Mutating an antibody Fv against a secretion system sorting domain

The surface covered by this antibody Fv was a patch of β-strands and an adjoining loop on a secretion system C-terminal sorting domain-containing protein from the FCB group. All structures and binding outcomes described here were computed predictions, not measurements.

Target sequence: MPVNYPVIQAYPNPFNPTTVISFELPVSSLVNLAVYDVSGRLISTVVNGWRDAGVHEVTFDGSGLVSGIYIYQLDIGSHSASGKMVLMK

Starting Fv: VH: QVQLQESGPGLVAPSQSLSITCTVSGFSVTVAIVNWVRQPPGKGLEWLGMIIGKEKTFYNSALKSRLSISKDNSKSQVFLKMNSLHTDDTARYYCARMILRSLRYWGQGTTLTVSS VL: DIVLTQSPASLSASVGETVTITCRASGNIDSYLAWYQQKQGKSPQLLVYSTDNLKDGVPSRFSGSGSGTQYSLKINSLQPEDFGSYYCQHDQNGQITFGGGTKLEIK

Modelled complex:
Amino acid sequence: MPVNYPVIQAYPNPFNPTTVISFELPVSSLVNLAVYDVSGRLISTVVNGWRDAGVHEVTFDGSGLVSGIYIYQLDIGSHSASGKMVLMK
Amino acid sequence: QVQLQESGPGLVAPSQSLSITCTVSGFSVTVAIVNWVRQPPGKGLEWLGMIIGKEKTFYNSALKSRLSISKDNSKSQVFLKMNSLHTDDTARYYCARMILRSLRYWGQGTTLTVSS
Amino acid sequence: DIVLTQSPASLSASVGETVTITCRASGNIDSYLAWYQQKQGKSPQLLVYSTDNLKDGVPSRFSGSGSGTQYSLKINSLQPEDFGSYYCQHDQNGQITFGGGTKLEIK
């Protein structure tokens, strides 16, 4: 069976005020993981750099943010994946 | 190598409190999601709760009033505490690391007997 | 409050047979369903996550499928080491639920 291409999610979702963004890389890659608000403003670059194949977990802390929808976006070169997460203070 | 190992008191009297420690290696408890699951003799699996990130916890709603999960990042340990024990709490207790909504790594479990 | 109902509760089969275990959810789940195997006296072990993703090291004779409220674990060409108990599991955003289990016995 071919390996599923990168799976990314935030858990818990909705969250208050922290969540863990998890992704699984099928091969070692240069990774950019960023979080935006709904207007497209960059909130945080959570990961930027080389990561080995396998599972990665990073904490996102929304303590300084207002409640609302945030977008996380993972780019690993030829592929990208994104999702929505809801901060509910 | 990812490992989890539970340790606890083995035998406890009813109405007392339980404290079980999950010692982990091969990953950081700082960001990991660790769950507690129990299994009474001859019965199925029952989820107890989890701890995520800095100290966010979730608990089985039926048991929430008696449960507390905490951790010590510097010791790579996660703790389960349960108050007001009954003989029905006799079970094997497991800690497990969750990855992508599934319990990917399990400890071997530790048996708790609640008996007079 | 999602409830997972596994069937059958108990199953006897011979080596070489193909078996299917089902897990029915009481409401829609978003394919966040996992399957575990537990051999007598051992810890549960993950087989399948997110409906149909086989954990590394799990033999290819295992496969998961399903959508909506109906999910299945299939074991092709049953081997002696496959007997034991099987559990499905769902995660409803911080409430984890297990099915009641299916005991697979070899004739």

Numbering is sequential along each chain. Antibody residues carry the label VH or VL, and unlabelled residues belong to the target.

In the starting model, Tyr11 was surrounded by VH Met50, VH Ile52, VH Met98 and VH Arg101, and hydrogen bonded to VL Asp91 and the backbone of VL Gly94. VH Phe58 and VL Asn93 met the loop at Pro12 and Asn13, while VH Leu100 lay across the strands. VH Arg97 formed a salt bridge with Glu57, and VH Arg104 with Glu24. This design was the first incumbent, the best so far, from which each variant was made and against which it was judged.

The pair VH Met50Ile and VH Ile52Asp was predicted to destabilize the complex severely. Both original side chains had packed against Tyr11, with VH Ile52 also reaching Pro12, and the variant could not be placed reliably. Burying a carboxylate against those rings is a plausible cost, though the branching at VH 50 may also have mattered.

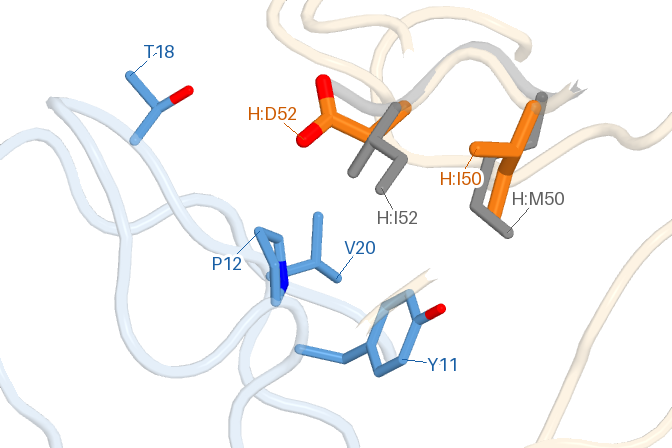
VH Met50Ile and VH Ile52Asp laid onto the incumbent's pose, with old side chains gray, new ones orange, and target Tyr11, Pro12, Thr18 and Val20 blue. Throughout, dashed lines are the polar contacts of just the one model drawn; some don't hold up in repeat predictions, and the text doesn't count them.

Combining VH Ile33Val with VH Phe58Tyr was predicted to destabilize the complex. VH Ile33 had only grazed Tyr11 and Glu57, and VH Phe58 had rested on Pro12. Removing a methyl group and adding a hydroxyl are modest changes, yet no dependable binding mode emerged to show which was responsible.

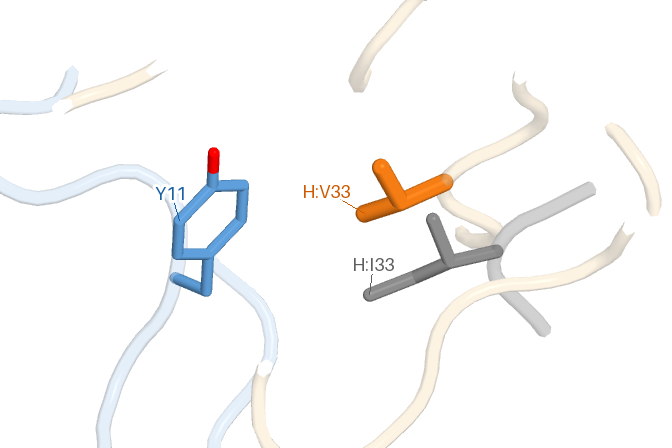
VH Ile33Val beside target Tyr11.

VH Met98Leu left predicted stability about the same, and the incumbent stayed. Leucine packed against Tyr11 as methionine had, and VH Ile33 settled against that ring too. A hydrophobe of similar size apparently did the same job.

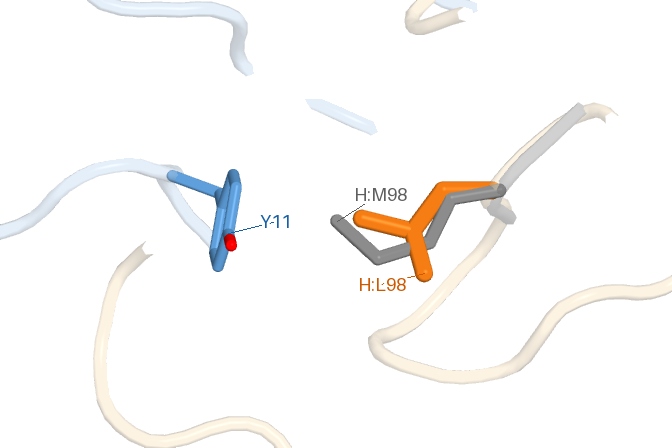
VH Met98Leu next to target Tyr11.

VL Asn53Phe made no appreciable difference to the prediction and was not kept. The asparagine had no consistent partner, whereas the phenylalanine reached Val3. That contact lay outside the main patch and was perhaps too exposed to be worth much.

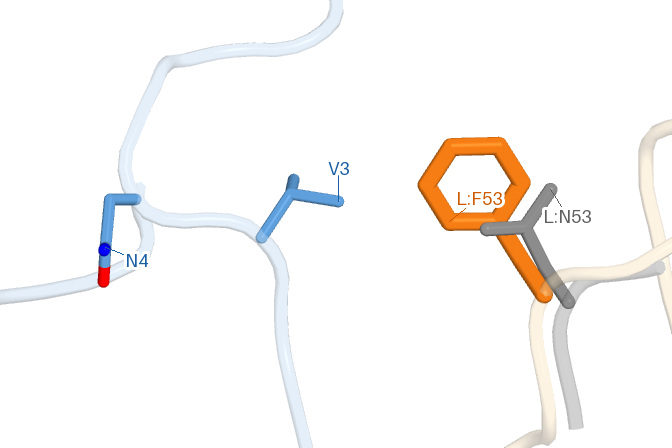
VL Asn53Phe with target Val3 and Asn4.

With VH Leu100Ile and VL Asp91Gly, the prediction was a large destabilization. VH Leu100 had covered Val7, Gln9 and Ser22, and VL Asp91 had both packed against and hydrogen bonded to Tyr11. The variant had no well-defined position on the target. Glycine removes a side chain and isoleucine moves a branch toward the backbone, and either could have spoiled the fit.

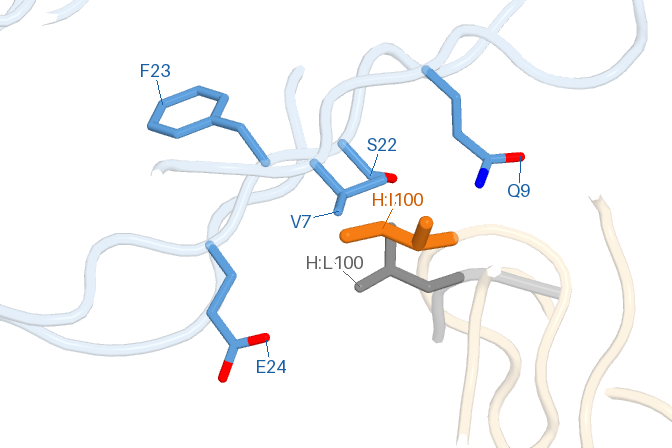
VH Leu100Ile among target Val7, Gln9, Ser22, Phe23 and Glu24.

A variant carrying VH Leu100Val and VH Arg101Tyr was predicted to destabilize the complex greatly. Valine has less reach across the strands than leucine, and a rigid ring replaced the flexible arginine that had lain along Gln9 and Tyr11 and hydrogen bonded to Gln9. The pose was too uncertain to reveal any new contacts, and the two effects could not be separated.

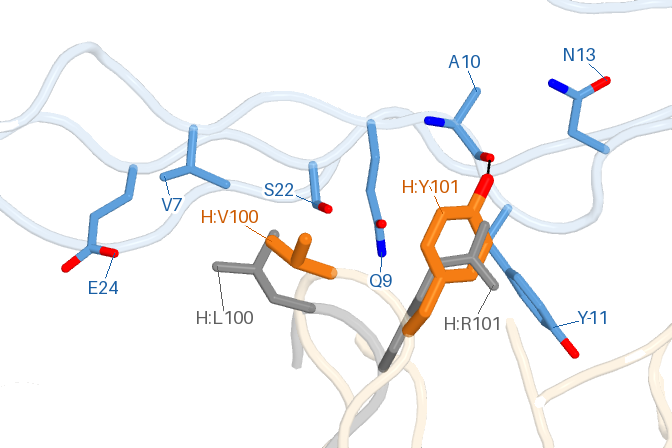
VH Leu100Val and VH Arg101Tyr near target Val7, Gln9, Tyr11 and Ser22.

On its own, VH Met98Ile was predicted to destabilize the complex sharply. Methionine had packed against Tyr11, but with isoleucine no convincing interface formed. Since its isomer leucine had been tolerated, shape was the likely problem: a branch at the β-carbon may crowd neighbours or distort CDR-H3.

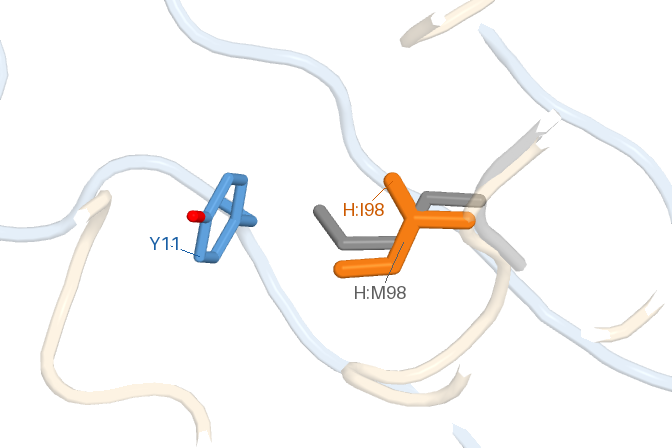
VH Met98Ile alongside target Tyr11.

Together, VH Ile33Thr and VH Ile52Thr brought a large predicted destabilization. The isoleucines had bordered Tyr11, loosely at VH 33 and closely at VH 52, and the variant's placement was unreliable. Threonine is smaller and more polar, so the hydrophobic wall beside Tyr11 and Pro12 probably suffered, although neither mutation was tested alone.

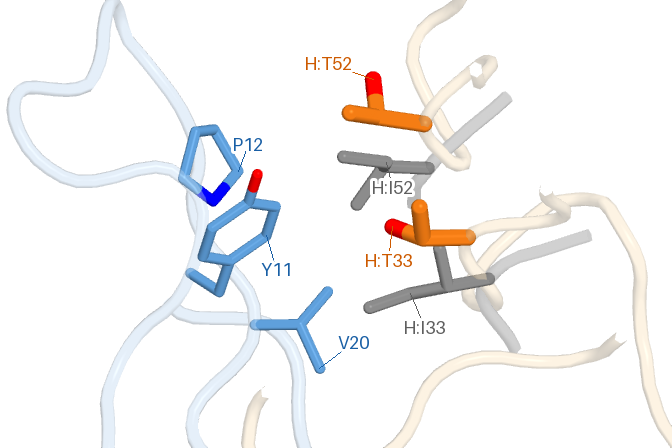
VH Ile33Thr and VH Ile52Thr with target Tyr11, Pro12 and Val20.

VH Val31Asp with VH Lys56Gln was predicted to stabilize the complex greatly, and this variant became the incumbent. The valine had merely brushed Val20, Glu57 and Thr59, whereas the aspartate packed against Glu57 and hydrogen bonded to Thr59. The lysine had hardly reached Asn16, but the glutamine met Pro12 and bonded to the Thr18 backbone. Elsewhere, VH Ile33 closed onto Tyr11 and VH Arg101 lost its hydrogen bond to Gln9. Turning loose contacts into specific polar ones probably explains the gain, with the credit belonging to the pair.

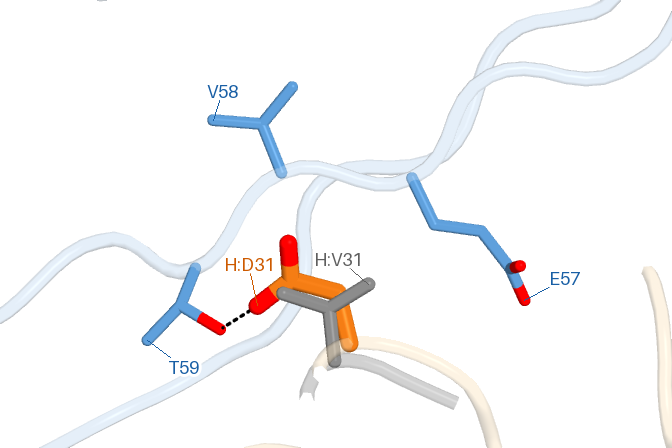
VH Val31Asp beside target Glu57, Val58 and Thr59.

Adding VH Lys54Arg was predicted to stabilize the complex, and it was carried forward. Lysine had made no persistent contact, while arginine lay against Thr59 and formed a salt bridge with Asp61. Its longer reach and flat guanidinium group may have suited this polar edge. The Thr59 contact persisted in later incumbent models, but the salt bridge did not.

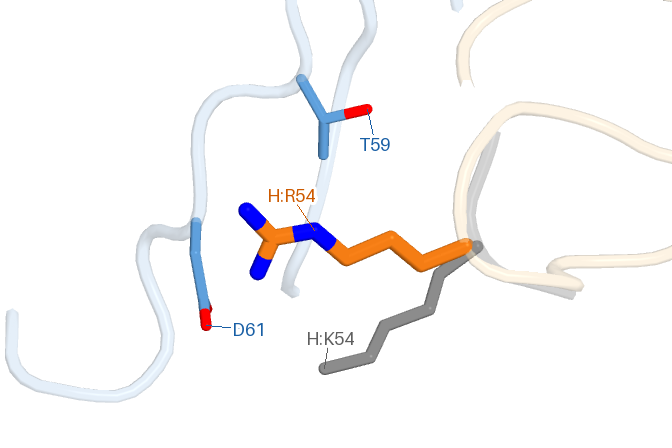
VH Lys54Arg with target Thr59 and Asp61.

VH Leu100Phe was predicted to stabilize the complex further and joined the incumbent. Leucine had by then been packing against Val7 and Gln9. The ring kept these contacts and extended over Ile8, Ser22, Phe23 and Glu24. A broad, flat side chain seems to suit these strands, consistent with the poor showing of isoleucine and valine, though each of those came with another mutation.

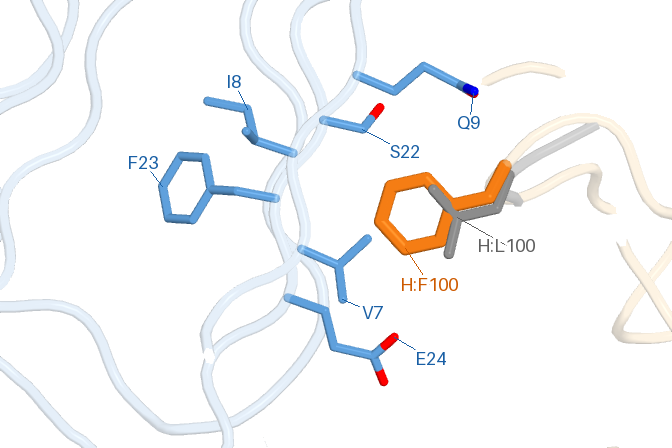
VH Leu100Phe with target Val7, Ile8, Gln9, Ser22, Phe23 and Glu24.

For VL Asp91Gln, the predicted destabilization was large. Glutamine retained both the packing and the hydrogen bond with Tyr11, so the local contacts did not explain it. Farther off, VL Asn93 lost its contact with Pro12 and its bond to the Asn13 backbone, and VH Gln56 lost its bond to Thr18. The longer, neutral side chain may have shifted the seating of the Fv.

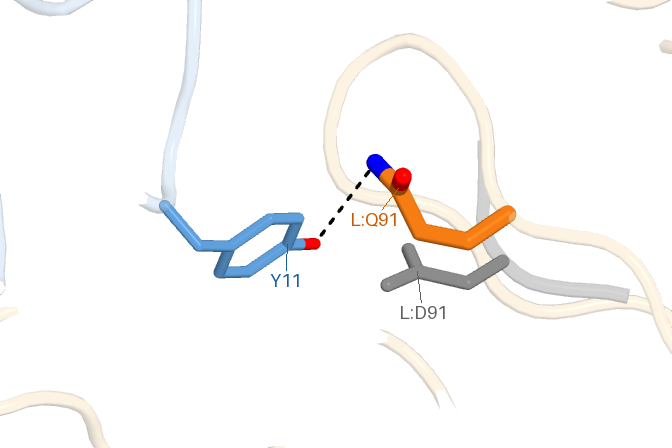
VL Asp91Gln next to target Tyr11.

Introducing VH Gly53Glu and VH Arg54Gly was predicted to destabilize the complex heavily. VH Gly53 had sat just within reach of Val20 and Thr59, with VH Arg54 against Thr59, and the variant gave no trustworthy pose. There may have been no room for glutamate, and moving the glycine could have reshaped CDR-H2 as well as removing the arginine contact.

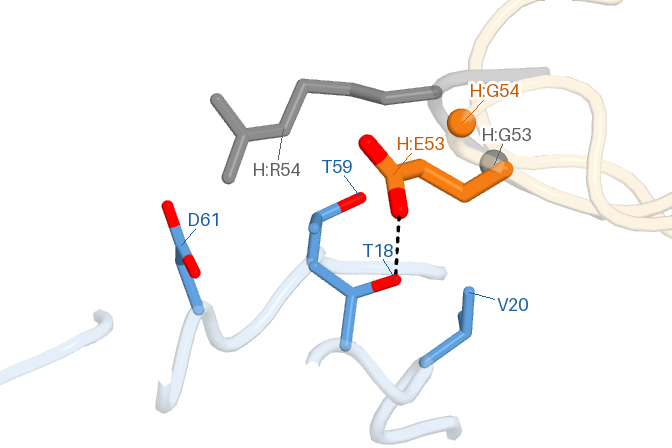
VH Gly53Glu and VH Arg54Gly near target Thr18, Val20, Thr59 and Asp61.

VH Gln56Tyr plus VH Phe58Ile was predicted to destabilize the complex. Tyrosine packed against Pro12 but gave up the glutamine's bond to the Thr18 backbone, and isoleucine lost the phenylalanine's hold on Pro12. VL Asn93 also stopped packing against Asn13. The new ring contact apparently could not repay those losses.

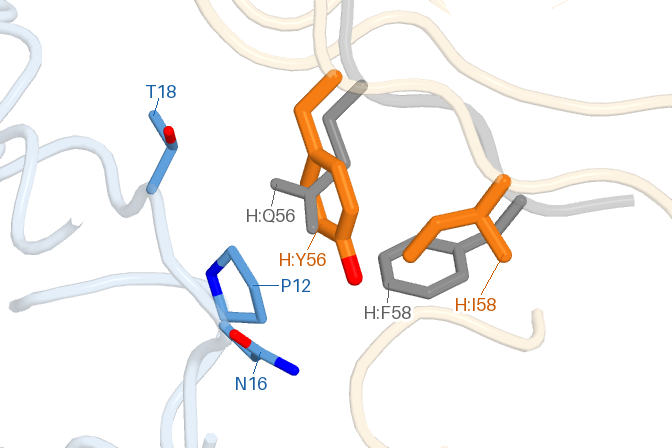
VH Gln56Tyr and VH Phe58Ile with target Pro12, Asn16 and Thr18.

Predicted stability barely moved with VH Ile33Phe, which was not adopted. The ring kept the Tyr11 contact and added Val20 and Glu57, but VH Ile52 came off Pro12, and VL Asn93 lost its packing against Asn13 and its bond to the Pro14 backbone. Gains on the strands seem to have been offset at the loop.

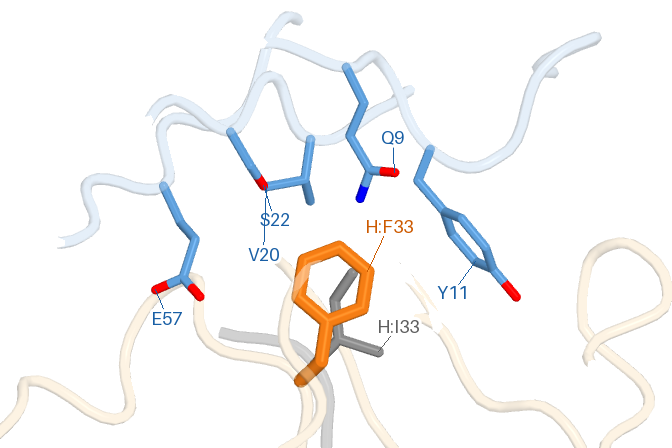
VH Ile33Phe among target Gln9, Tyr11, Val20, Ser22 and Glu57.

The variant with VH Ala32Ser and VH Arg101Asn was predicted to be about as stable as the incumbent, which remained. Serine skimmed Glu57 just as alanine had. Asparagine exchanged the arginine's packing against Gln9 and Tyr11 for a hydrogen bond to Gln9, suggesting that VH 101 did not require a positive charge.

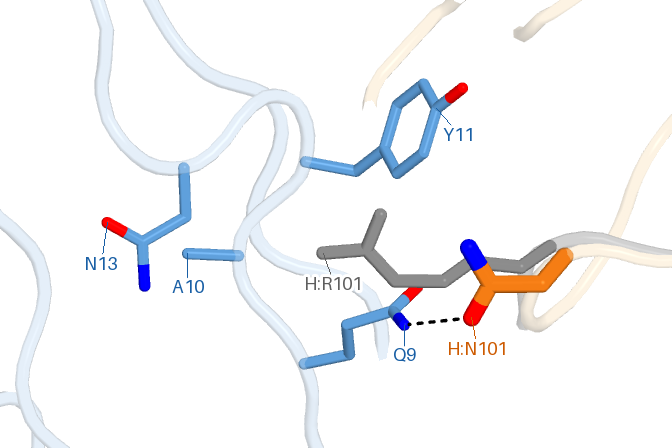
VH Arg101Asn near target Gln9, Ala10, Tyr11 and Asn13.

VL Tyr32Asp was essentially neutral in the prediction and was not retained. Tyrosine had made only glancing contact with Gln9, and aspartate found no regular partner, so there was probably little to lose.

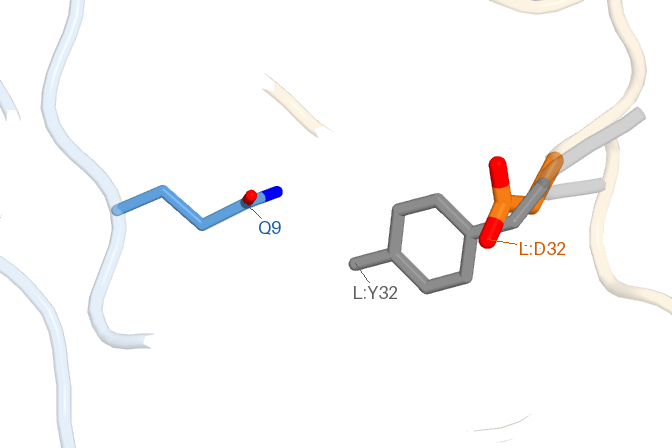
VL Tyr32Asp with target Gln9.

Pairing VH Arg54Leu with VH Arg104Ser was predicted to destabilize the complex. Leucine packed against Thr18 and Asp61 instead of Thr59, and VH Asp31 gained a bond to the Thr59 backbone, but serine lost the salt bridge to Glu24. Removing positive charge from an acidic surface is a reasonable explanation, though the cost cannot be assigned to either position.

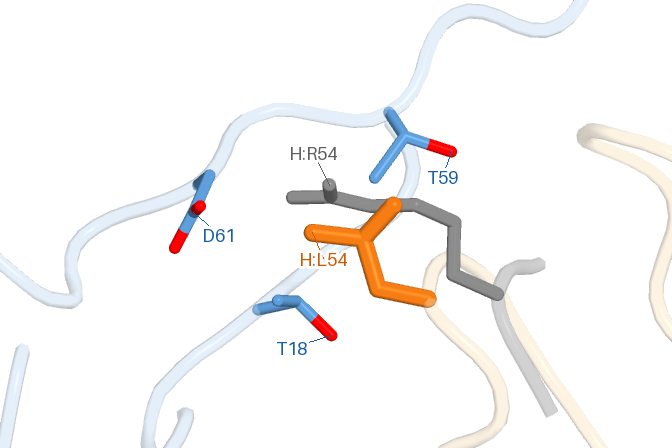
VH Arg54Leu beside target Thr18, Thr59 and Asp61.

The best design overall carried VH Val31Asp, VH Lys54Arg, VH Lys56Gln and VH Leu100Phe, with VL unchanged. Its interface was modelled with confidence, and the mutations together were predicted to stabilize the complex greatly relative to the start.

Final Fv: VH: QVQLQESGPGLVAPSQSLSITCTVSGFSVTDAIVNWVRQPPGKGLEWLGMIIGREQTFYNSALKSRLSISKDNSKSQVFLKMNSLHTDDTARYYCARMIFRSLRYWGQGTTLTVSS VL: DIVLTQSPASLSASVGETVTITCRASGNIDSYLAWYQQKQGKSPQLLVYSTDNLKDGVPSRFSGSGSGTQYSLKINSLQPEDFGSYYCQHDQNGQITFGGGTKLEIK

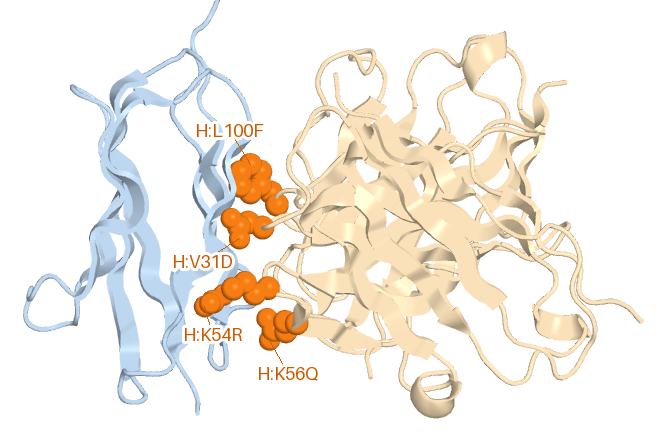
The whole final complex, with the target pale blue, the Fv pale orange and the side chains that differ from the start as orange spheres.

The predictions favored a binder that enclosed Tyr11 and Pro12 with hydrophobic side chains at VH 33, 50, 52, 58 and 98, with methionine or leucine at VH 98. Hydrogen bonds completed that core, from the short VL Asp91 and the VL Gly94 backbone to Tyr11, and from VL Asn93 to the loop backbone. On the strands, the preferred design laid an aromatic ring at VH 100, set VH Ile99 against Val55, and paired VH Arg97 and VH Arg104 with Glu57 and Glu24. At the rim, the predictions favored polar side chains able to reach Thr59 and Thr18: VH Asp31 together with VH Gln56, and VH Arg54.

They disfavored β-branched isoleucine at VH 98 and the longer glutamine at VL 91. On the weaker evidence of paired mutations, they also argued against polar residues at VH 52, β-branching at VH 100, and replacing VH Gly53, VH Phe58 or VH Arg104. Extra contacts brought no predicted benefit when they lay outside the main patch or came at the expense of the loop beside Tyr11.